# Editing a minibinder against gamma-glutamylcyclotransferase

A tryptophan on a loop of gamma-glutamylcyclotransferase is the landmark of this site, with methionine, lysine, phenylalanine and proline from a 77-residue minibinder gathered around it. All structures and binding effects here are computed predictions, with no experimental measurements behind them.

Target: MPGSVVFAGASKVWGGGSAFYDRSAPSEVAGRAYLLTPDQLGDVAAQEMWREPGGPFALELAGLLPDVVEFHTMGPGRYETVVCLGELDGRPMYTVTHGTIADLAPVAPTASYLHWIATGLVEAHGWGIERVVDYLHAAPGVRLGWTPGALLSALDGGAGGGG

Starting binder: SLDDGNLEYMVFPAPPTKEIGLRKLLARPNQNPDVTEILEKFEMDKENKIFIYYFKVKDKKTGEEFDVKEESPGPLL

Modelled complex:
């Protein structure tokens, strides 16, 4: 998907920067798509902000999806902007992000979050470790806390440890 | 656990594994034709960073009811 991932803010789950999709950045994001009903999509998006599935935010988001052309901002919260990414197999694709990425201060993600994302990239896209390191290191926020060598070390599960 | 009639894609820009991503769908459990499942309670355990779901399940043939407790990871982003 066109754009970049920006690590910023403070993740209560992971510590360090949370992931935000920046659709205006001149790069490419390796994401993972899940096939959901509109109600399921609303529930997942609400839960990303510690809000109830089936609650007012979830229902409002589900109901407005057909009207989203490029993006729609529901409010100033962390993930209250829904972006239409186009179509896949004749079905619309969406993600949620912050409405004003430029106002977010970049913050390095933690090793645990990076490892978790790397696992998903390997599973979803079949990438080797060097490609994962190059991809993640290029994301805004990561180099605030990581050199490429440190990132490789943190993400390499000890595969080079012994012969 | 997906409804095949009106489906759309949600894309995670920080991709989880398939299993973890599927656990985020627990709020709307699979519609098993042999049972009725109702989400009675949803809890957010911010200390342990998980969601907890309490379902009432009713067997449509026997009328028997029982409780099911499930957990999922908290926010992924």
């Amino acid at each position: 998907m066109p754009g970049s991932v920006v690590f910023a803010g403070a993740s209560k789950v992971w510590g360090g920067g949370s992931a935000f999709y920046d659709r205006s950045a001149p790069s490419e994001v390796a994401g993972r798509a899940y096939l959901l009903t509109p109600d399921q999509l609303g529930d997942v998006a609400a839960q990303e902000m510690w809000r109830e599935p089936g609650g007012p935010f979830a229902l409002e988001l589900a109901g407005l999806l057909p009207d989203v052309v490029e993006f729609h901002t529901m409010g100033p919260g962390r993930y209250e902007t829904v972006v239409c990414l186009g179509e896949l197999d004749g079905r619309p694709m969406y993600t949620v992000t912050h409405g004003t990425i430029a106002d977010l201060a970049p913050v390095a993600p933690t090793a645990s979050y990076l490892h978790w994302i790397a696992t998903g990239l390997v599973e979803a896209h079949g990438w080797g470790i060097e490609r994962v390191v190059d991809y993640l290191h290029a994301a805004p926020g990561v180099r605030l806390g990581w050199t490429p060598g440190a990132l490789l070390s943190a993400l390499d599960g000890g595969a080079g440890g012994g012969g | 656990s997906l409804d095949d009639g009106n489906l759309e894609y949600m894309v995670f820009p920080a991709p989880p594994t398939k299993e973890i991503g599927l656990r985020k769908l627990l709020a709307r459990p699979n519609q098993n034709p042999d049972v009725t499942e109702i989400l009675e309670k949803f809890e957010m355990d911010k200390e342990n960073k998980i969601f907890i779901y309490y379902f009432k399940v009713k067997d449509k043939k026997t009328g028997e009811e029982f409780d099911v407790k499930e957990e999922s990871p908290g926010p992924l982003l």

That tryptophan is target Trp50. Elsewhere, the binder's first strand pairs with target strands, and its tail lies against target Trp116. Each round edits the template, meaning the best design so far. Edited residues belong to the binder, and the partners they touch belong to the target.

## Round 1: Ala27 to Val, Leu76 to Lys

Loop residue Ala27 touches Asp43 and Pro53. In the tail, Leu76 rests on Trp116 while its backbone hydrogen-bonds to Trp14, Glu48 and Tyr113. With valine and lysine, predicted binding is weaker. Val27 loses Asp43, and Lys76 loses the Trp14 and Tyr113 bonds; either loss could be responsible.

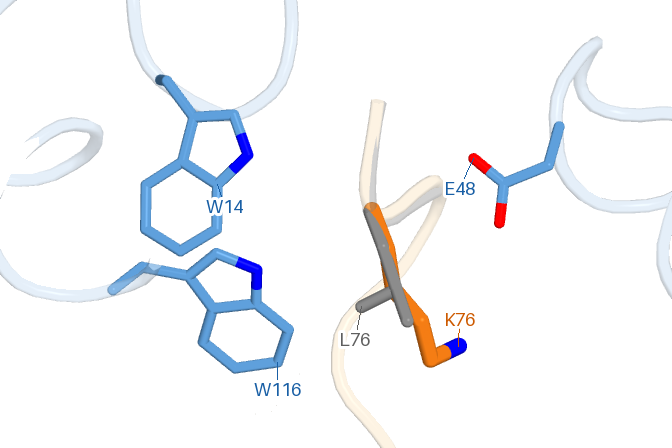
Leu76 (gray) to Lys (orange), with target Trp14, Glu48 and Trp116 in blue. The close-ups each come from a single predicted structure, whose polar contacts are dashed; the text goes by what most predictions agree on, which may be fewer bonds.

## Round 2: Met10 to Phe, Leu76 to Ile

Met10, on the first strand, sits among Leu36, Leu41, Val44 and Ala45; Leu76 lies against Trp116. The pair of edits is computed to be favorable and enters the template. Phe10 trades Ala45 for Thr95 and Val96, perhaps filling this hydrophobic pocket better, while Ile76 keeps leucine's contacts. This round cannot separate their effects.

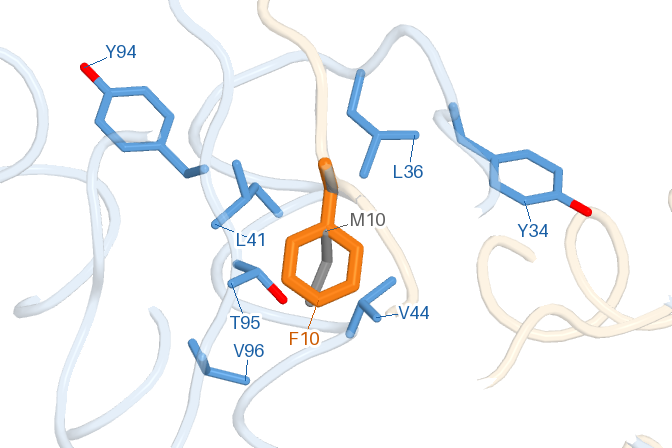
Met10 to Phe among target Leu36, Leu41, Val44, Thr95 and Val96.

## Round 3: Ala27 to Phe, Met44 to Arg

Ala27 touches Pro53, and second-strand Met44 lies along Trp50, Arg51 and Glu52. These edits are expected to reduce affinity. Arg44 gains a salt bridge to Glu52 and a hydrogen bond to the Trp50 backbone but leaves Arg51, and Phe27 finds no lasting partner. The polar gains apparently fail to repay the lost packing.

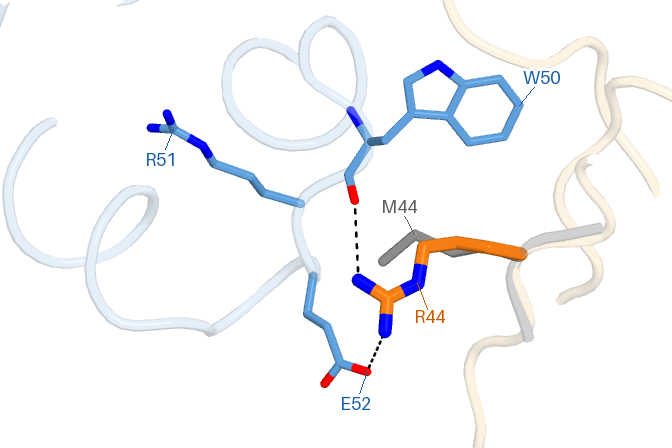
Met44 to Arg beside target Trp50, Arg51 and Glu52.

## Round 4: Asp45 to Tyr

Asp45, on the second strand, only grazes Trp50. Tyrosine gives weaker predicted binding. It makes no stable contact, while binder Met44 loses Trp50 and binder Phe42 loses Pro53, suggesting an indirect cost.

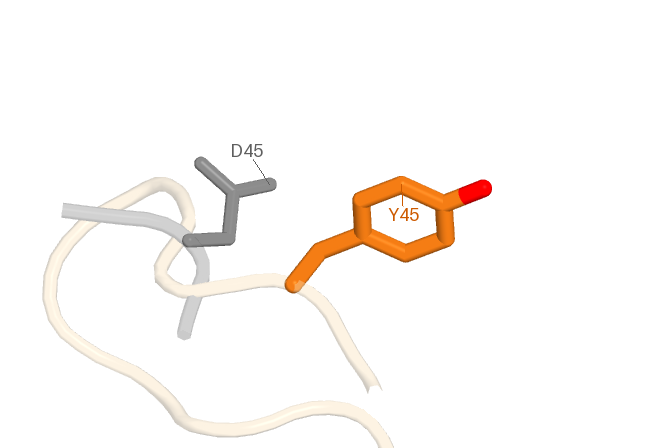
Asp45 to Tyr, with the old binder overlaid on the new pose and no target residue close enough to draw.

## Round 5: Phe10 to Tyr, Leu25 to Asn

Phe10 occupies the hydrophobic pocket, and Leu25 meets Leu36 from the binder's helix. The combination is computed to be unfavorable. Tyr10 loses Thr95, and Asn25 leaves Leu36, merely brushing Gln40. Both add polarity where the target probably prefers hydrocarbon.

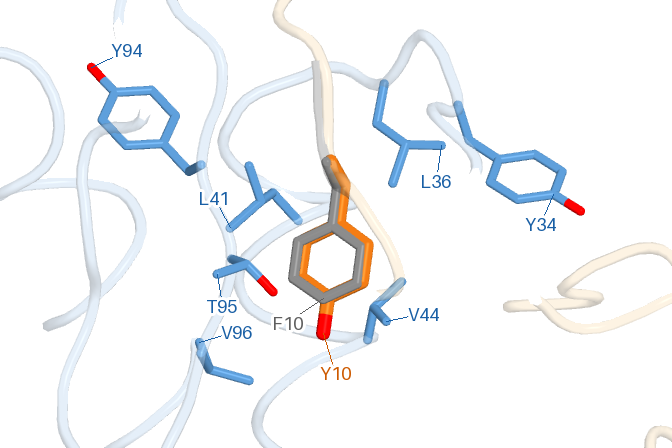
Phe10 to Tyr among target Leu36, Leu41, Val44 and Thr95.

## Round 6: Glu8 to Ala, Ile20 to Glu

First-strand Glu8 pairs its backbone with Leu36 and touches Pro92 and Tyr94; helical Ile20 leans on Trp116. Predicted binding is stronger, and both edits carry forward. Ala8 keeps those contacts, so the carboxylate there looks dispensable. Glu20 still packs against Trp116 and adds a hydrogen bond, presumably to the indole NH. Either edit could supply the gain.

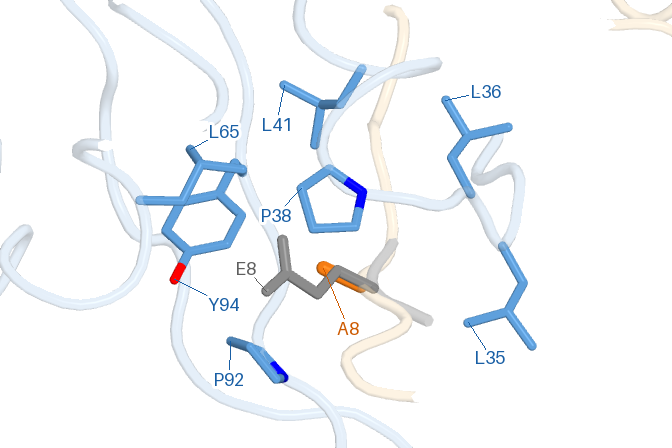
Glu8 to Ala near target Leu36, Pro92 and Tyr94.

## Round 7: Met44 to Tyr

Met44 spans Trp50, Arg51 and Glu52. Replacing it with tyrosine is expected to reduce affinity. The ring retains only Trp50, and binder Phe42 loses Gln47 and Pro53. A flexible chain probably follows this target loop better.

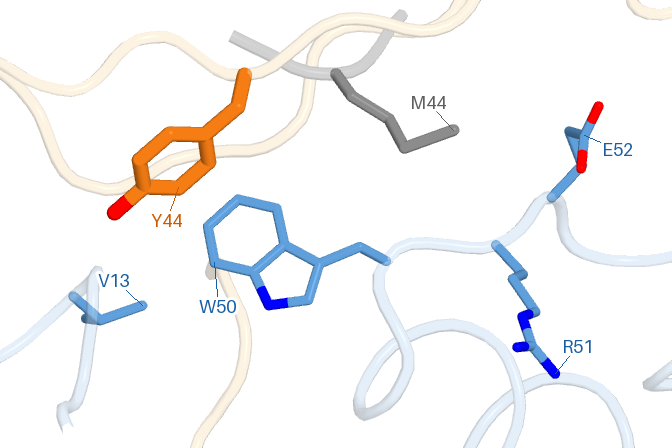
Met44 to Tyr beside target Trp50, Arg51 and Glu52.

## Round 8: Ala27 to Arg, Phe51 to Val

Ala27 meets Pro53, while third-strand Phe51 covers Gln47 and Trp50. Together the edits weaken predicted binding. Arg27 has no settled partner, and Val51 keeps only Trp50, seemingly too short to reach Gln47.

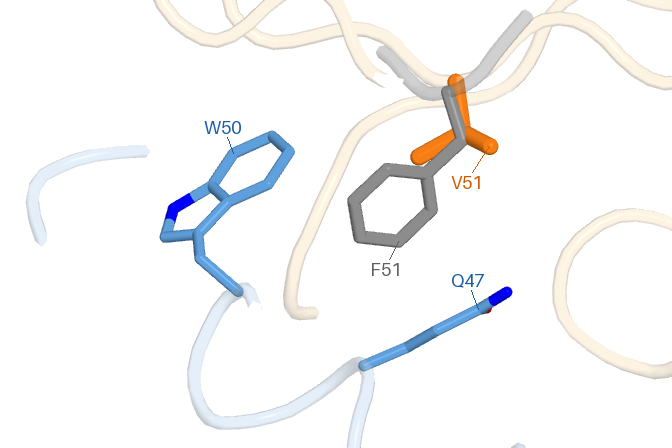
Phe51 to Val beside target Gln47 and Trp50.

## Round 9: Ile76 to Leu

Ile76 touches Trp116, with backbone bonds to Trp14, Glu48 and Tyr113. Restoring leucine is expected to enhance affinity, and the template takes it. Its contacts are unchanged, but the backbone of binder Leu77 gains a bond to Tyr79. Without isoleucine's beta branch, the tail may settle more easily. This also suggests that Phe10 drove the gain in round 2.

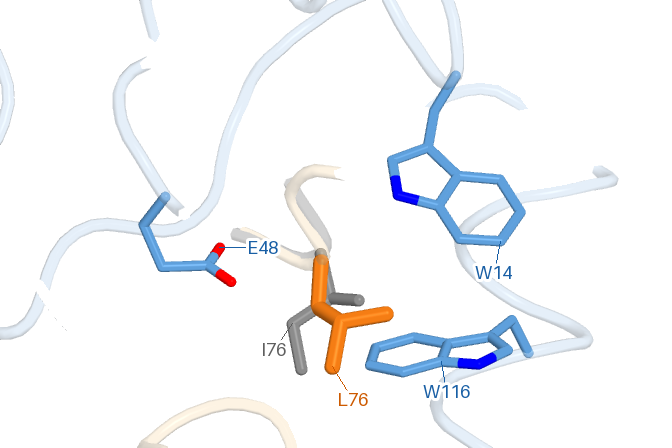
Ile76 to Leu near target Trp14, Glu48 and Trp116.

## Round 10: Phe42 to His, Leu76 to Tyr

Second-strand Phe42 lies on Glu52 and Pro53, and Leu76 on Trp116. Predicted binding becomes much weaker. Both replacements keep their partners, so their own contacts do not explain the drop, although binder Lys18 and Leu22 lose Tyr34.

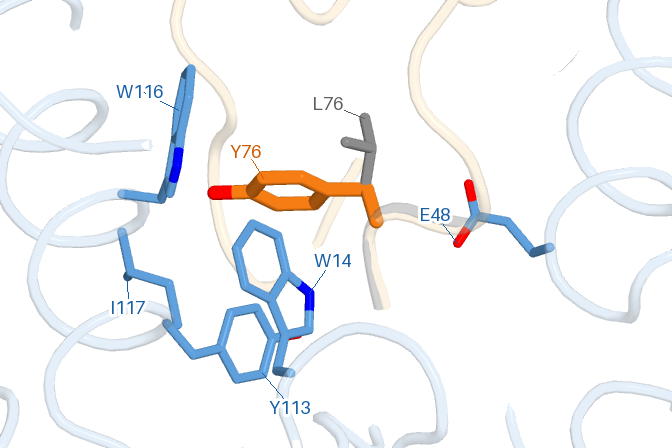
Leu76 to Tyr near target Trp14, Tyr113 and Trp116.

## Round 11: Phe10 to Ile, Leu77 to His

Phe10 reaches Thr95 and Val96. Terminal Leu77 packs against Glu48 and Tyr79, and its backbone bonds to them and to Ala19 and Tyr113. The edits are computed to be strongly unfavorable. Ile10 falls short of Thr95 and Val96, and His77 gains Ser11 and Trp116 but loses the Ala19 and Tyr79 bonds. An underfilled pocket and a shifted tail may both contribute.

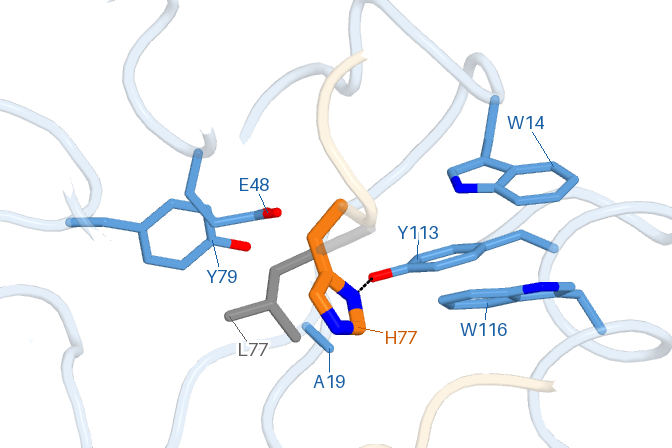
Leu77 to His among target Ala19, Glu48, Tyr79 and Tyr113.

## Round 12: Phe10 to Tyr, Ala27 to Asp

Phe10 sits in its pocket, with Ala27 against Pro53. This pair is expected to reduce affinity sharply. Tyr10 again loses Thr95, Asp27 holds no steady contact, and binder Arg28 stops packing against Asp39 and Gln40. The nearby target aspartates may repel the added acid.

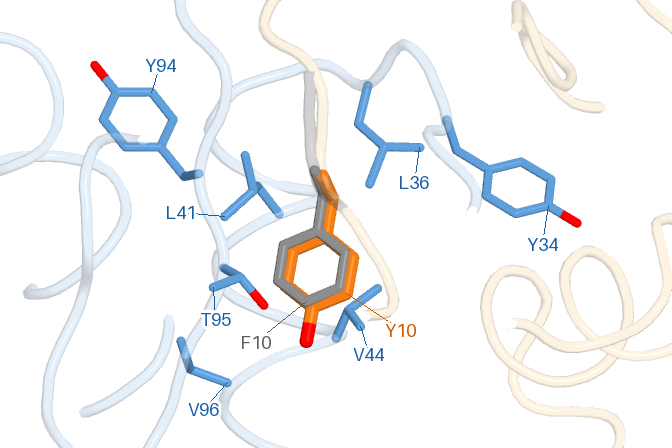
Phe10 to Tyr with target Leu36, Val44, Thr95 and Val96.

## Round 13: Pro15 to Ile

In the loop after the first strand, Pro15 touches Gly31, Arg32, Gly120 and Leu121. Predicted binding is weaker with isoleucine. The unchanged contacts offer no explanation; proline's ring may help hold the loop in shape.

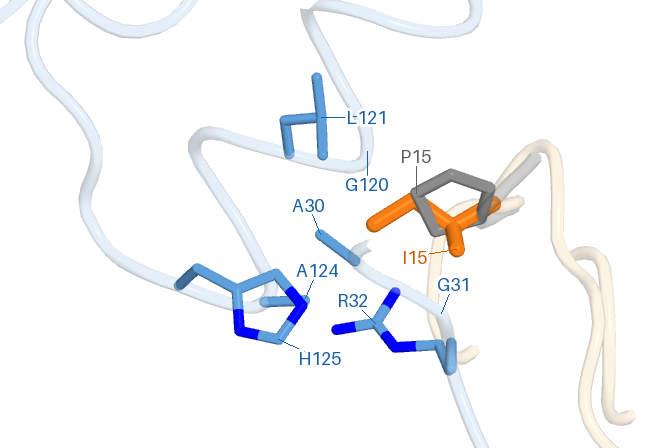
Pro15 to Ile near target Gly31, Arg32, Gly120 and Leu121.

## Round 14: Lys18 to Asp, Phe42 to Leu

Lys18 begins the helix, its backbone bonded to Tyr34 and Glu123, while Phe42 covers Glu52 and Pro53. The result is much weaker predicted binding. Asp18 and neighboring binder Thr17 lose their Tyr34 bonds, and Leu42 loses Glu52, so the cost may come from either patch.

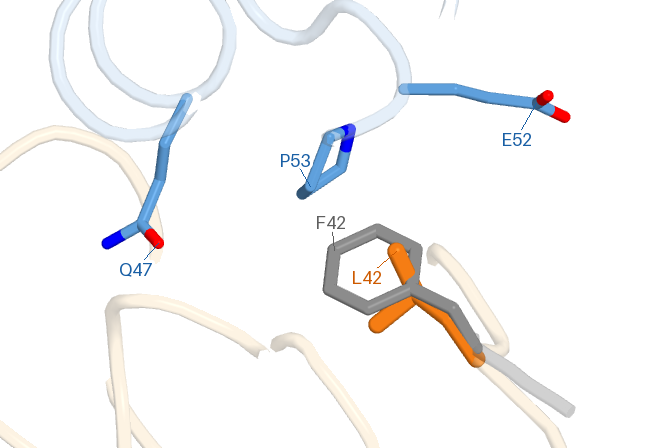
Phe42 to Leu beside target Gln47, Glu52 and Pro53.

## Round 15: Pro16 to Ala, Phe51 to Leu

Loop residue Pro16 touches Tyr34 and Trp116, with a backbone bond to Arg32; Phe51 covers Gln47 and Trp50. Changing both is computed to be highly unfavorable. Ala16 retains only Trp116, and Leu51 just skims its partners. The smaller side chains probably leave gaps.

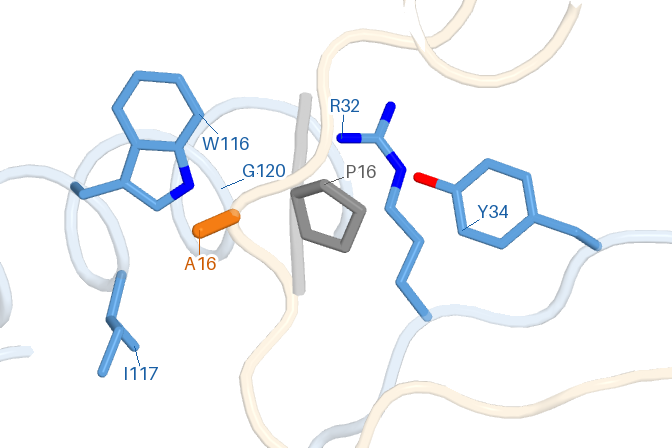
Pro16 to Ala near target Arg32, Tyr34 and Trp116.

## Round 16: Glu20 to Ala, Phe42 to Met

Glu20 hydrogen-bonds to Trp116, and Phe42 rests on Glu52 and Pro53. A large loss of affinity is expected from these edits. Ala20 touches Trp116 without bonding, while Met42 exchanges Glu52 for Gln47. That fits a useful Glu20 bond but does not isolate it.

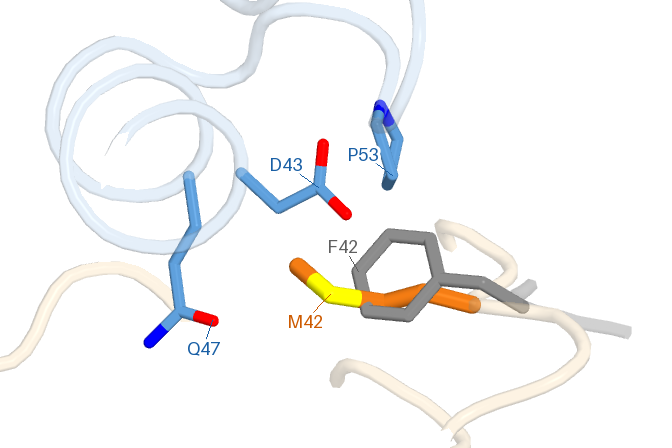
Phe42 to Met near target Asp43, Gln47 and Pro53, with the old binder overlaid on the new pose.

## Round 17: Phe51 to Met

Phe51 lies against Gln47 and Trp50. Methionine alone makes predicted binding much weaker. It keeps both partners, but binder Met44 loses Arg51 and Glu52, and binder Glu20 loses its Trp116 bond. The flat ring may brace the surrounding interface, consistent with the valine and leucine results.

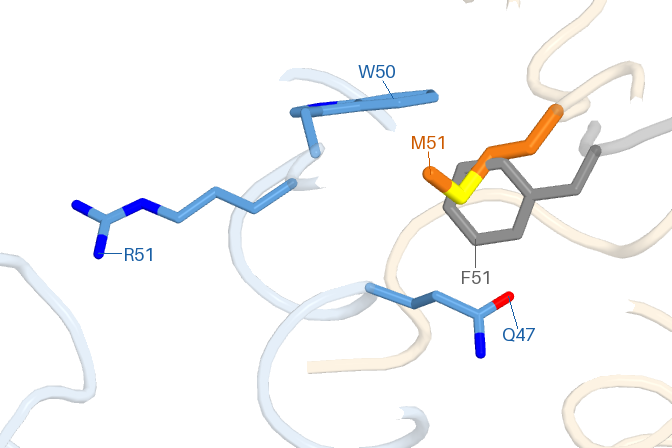
Phe51 to Met beside target Gln47, Trp50 and Arg51.

## Round 18: Leu22 to Ala, Ala27 to Arg

Helical Leu22 touches Tyr34, and Ala27 touches Pro53. The pair is computed to be very unfavorable. Ala22 scarcely reaches Tyr34. Arg27 makes a backbone bond to Gln40 and a salt bridge to Asp43, but binder Arg28 loses its own Asp43 bridge, suggesting that the arginines compete.

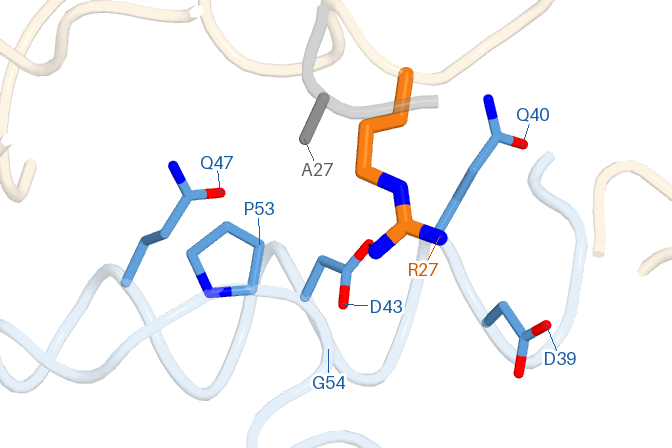
Ala27 to Arg near target Gln40, Asp43 and Pro53.

## Round 19: Arg28 to Tyr, Tyr53 to Phe

Loop residue Arg28 lies along Asp39 and Gln40 and salt-bridges to Asp43; the binder's third-strand Tyr53 hydrogen-bonds to Gln47. Predicted binding is far weaker after the edits. Tyr28 bonds to Gln47 but cannot form the salt bridge, and Phe53, lacking a hydroxyl, touches target Pro53 instead. Either polar loss could matter.

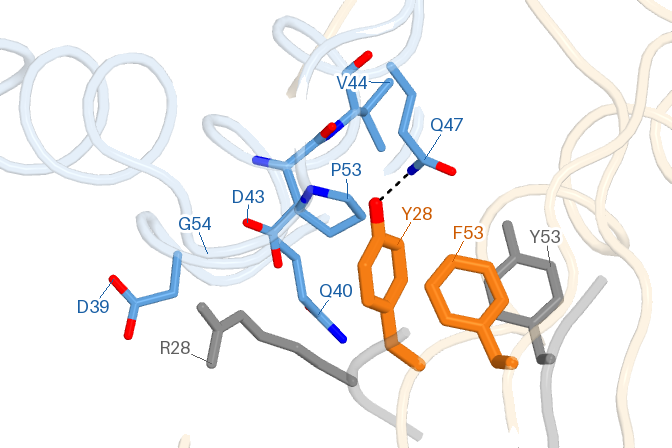
Arg28 to Tyr and Tyr53 to Phe near target Asp39, Asp43, Gln47 and Pro53.

## What the target wants

The best design is the template from round 9, carrying Glu8 to Ala, Met10 to Phe and Ile20 to Glu. Its predicted binding is much stronger than the starting binder's, and its interface is modelled with confidence.

Final binder: SLDDGNLAYFVFPAPPTKEEGLRKLLARPNQNPDVTEILEKFEMDKENKIFIYYFKVKDKKTGEEFDVKEESPGPLL

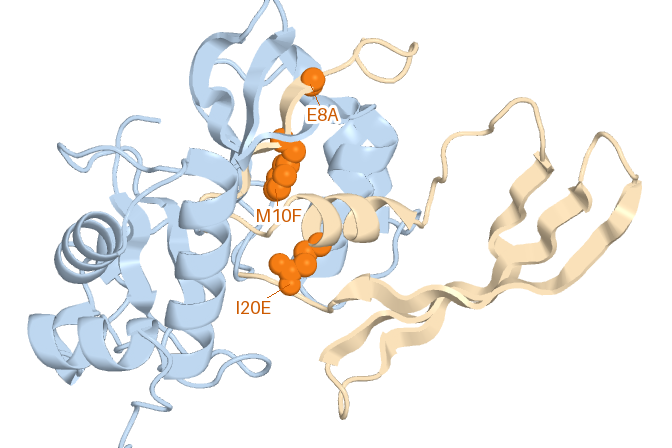
The final complex, with the target pale blue, the binder pale orange and the changed side chains as orange spheres.

The predictions favor a binder whose residues 8 to 12 pair with the target's strands, with Phe10 reaching across the hydrophobic pocket to Thr95 and Val96. Alanine suffices at binder position 8, favored together with a Glu20 that bonds to target Trp116. Around target Trp50, they favor an aromatic Phe51 and a flexible Met44 on the binder; elsewhere, a rigid Pro15 and leucine at 76.

On the less direct evidence of paired edits, they also favor keeping the binder's small Ala27, its Arg28 against target Asp43, its Tyr53 hydroxyl, and the nonpolar packing of its Pro16, Leu22, Leu25, Phe42 and Leu77. They argue against adding polarity to the pocket, enlarging position 27, removing the ring at 51, or giving up existing packing for a new salt bridge.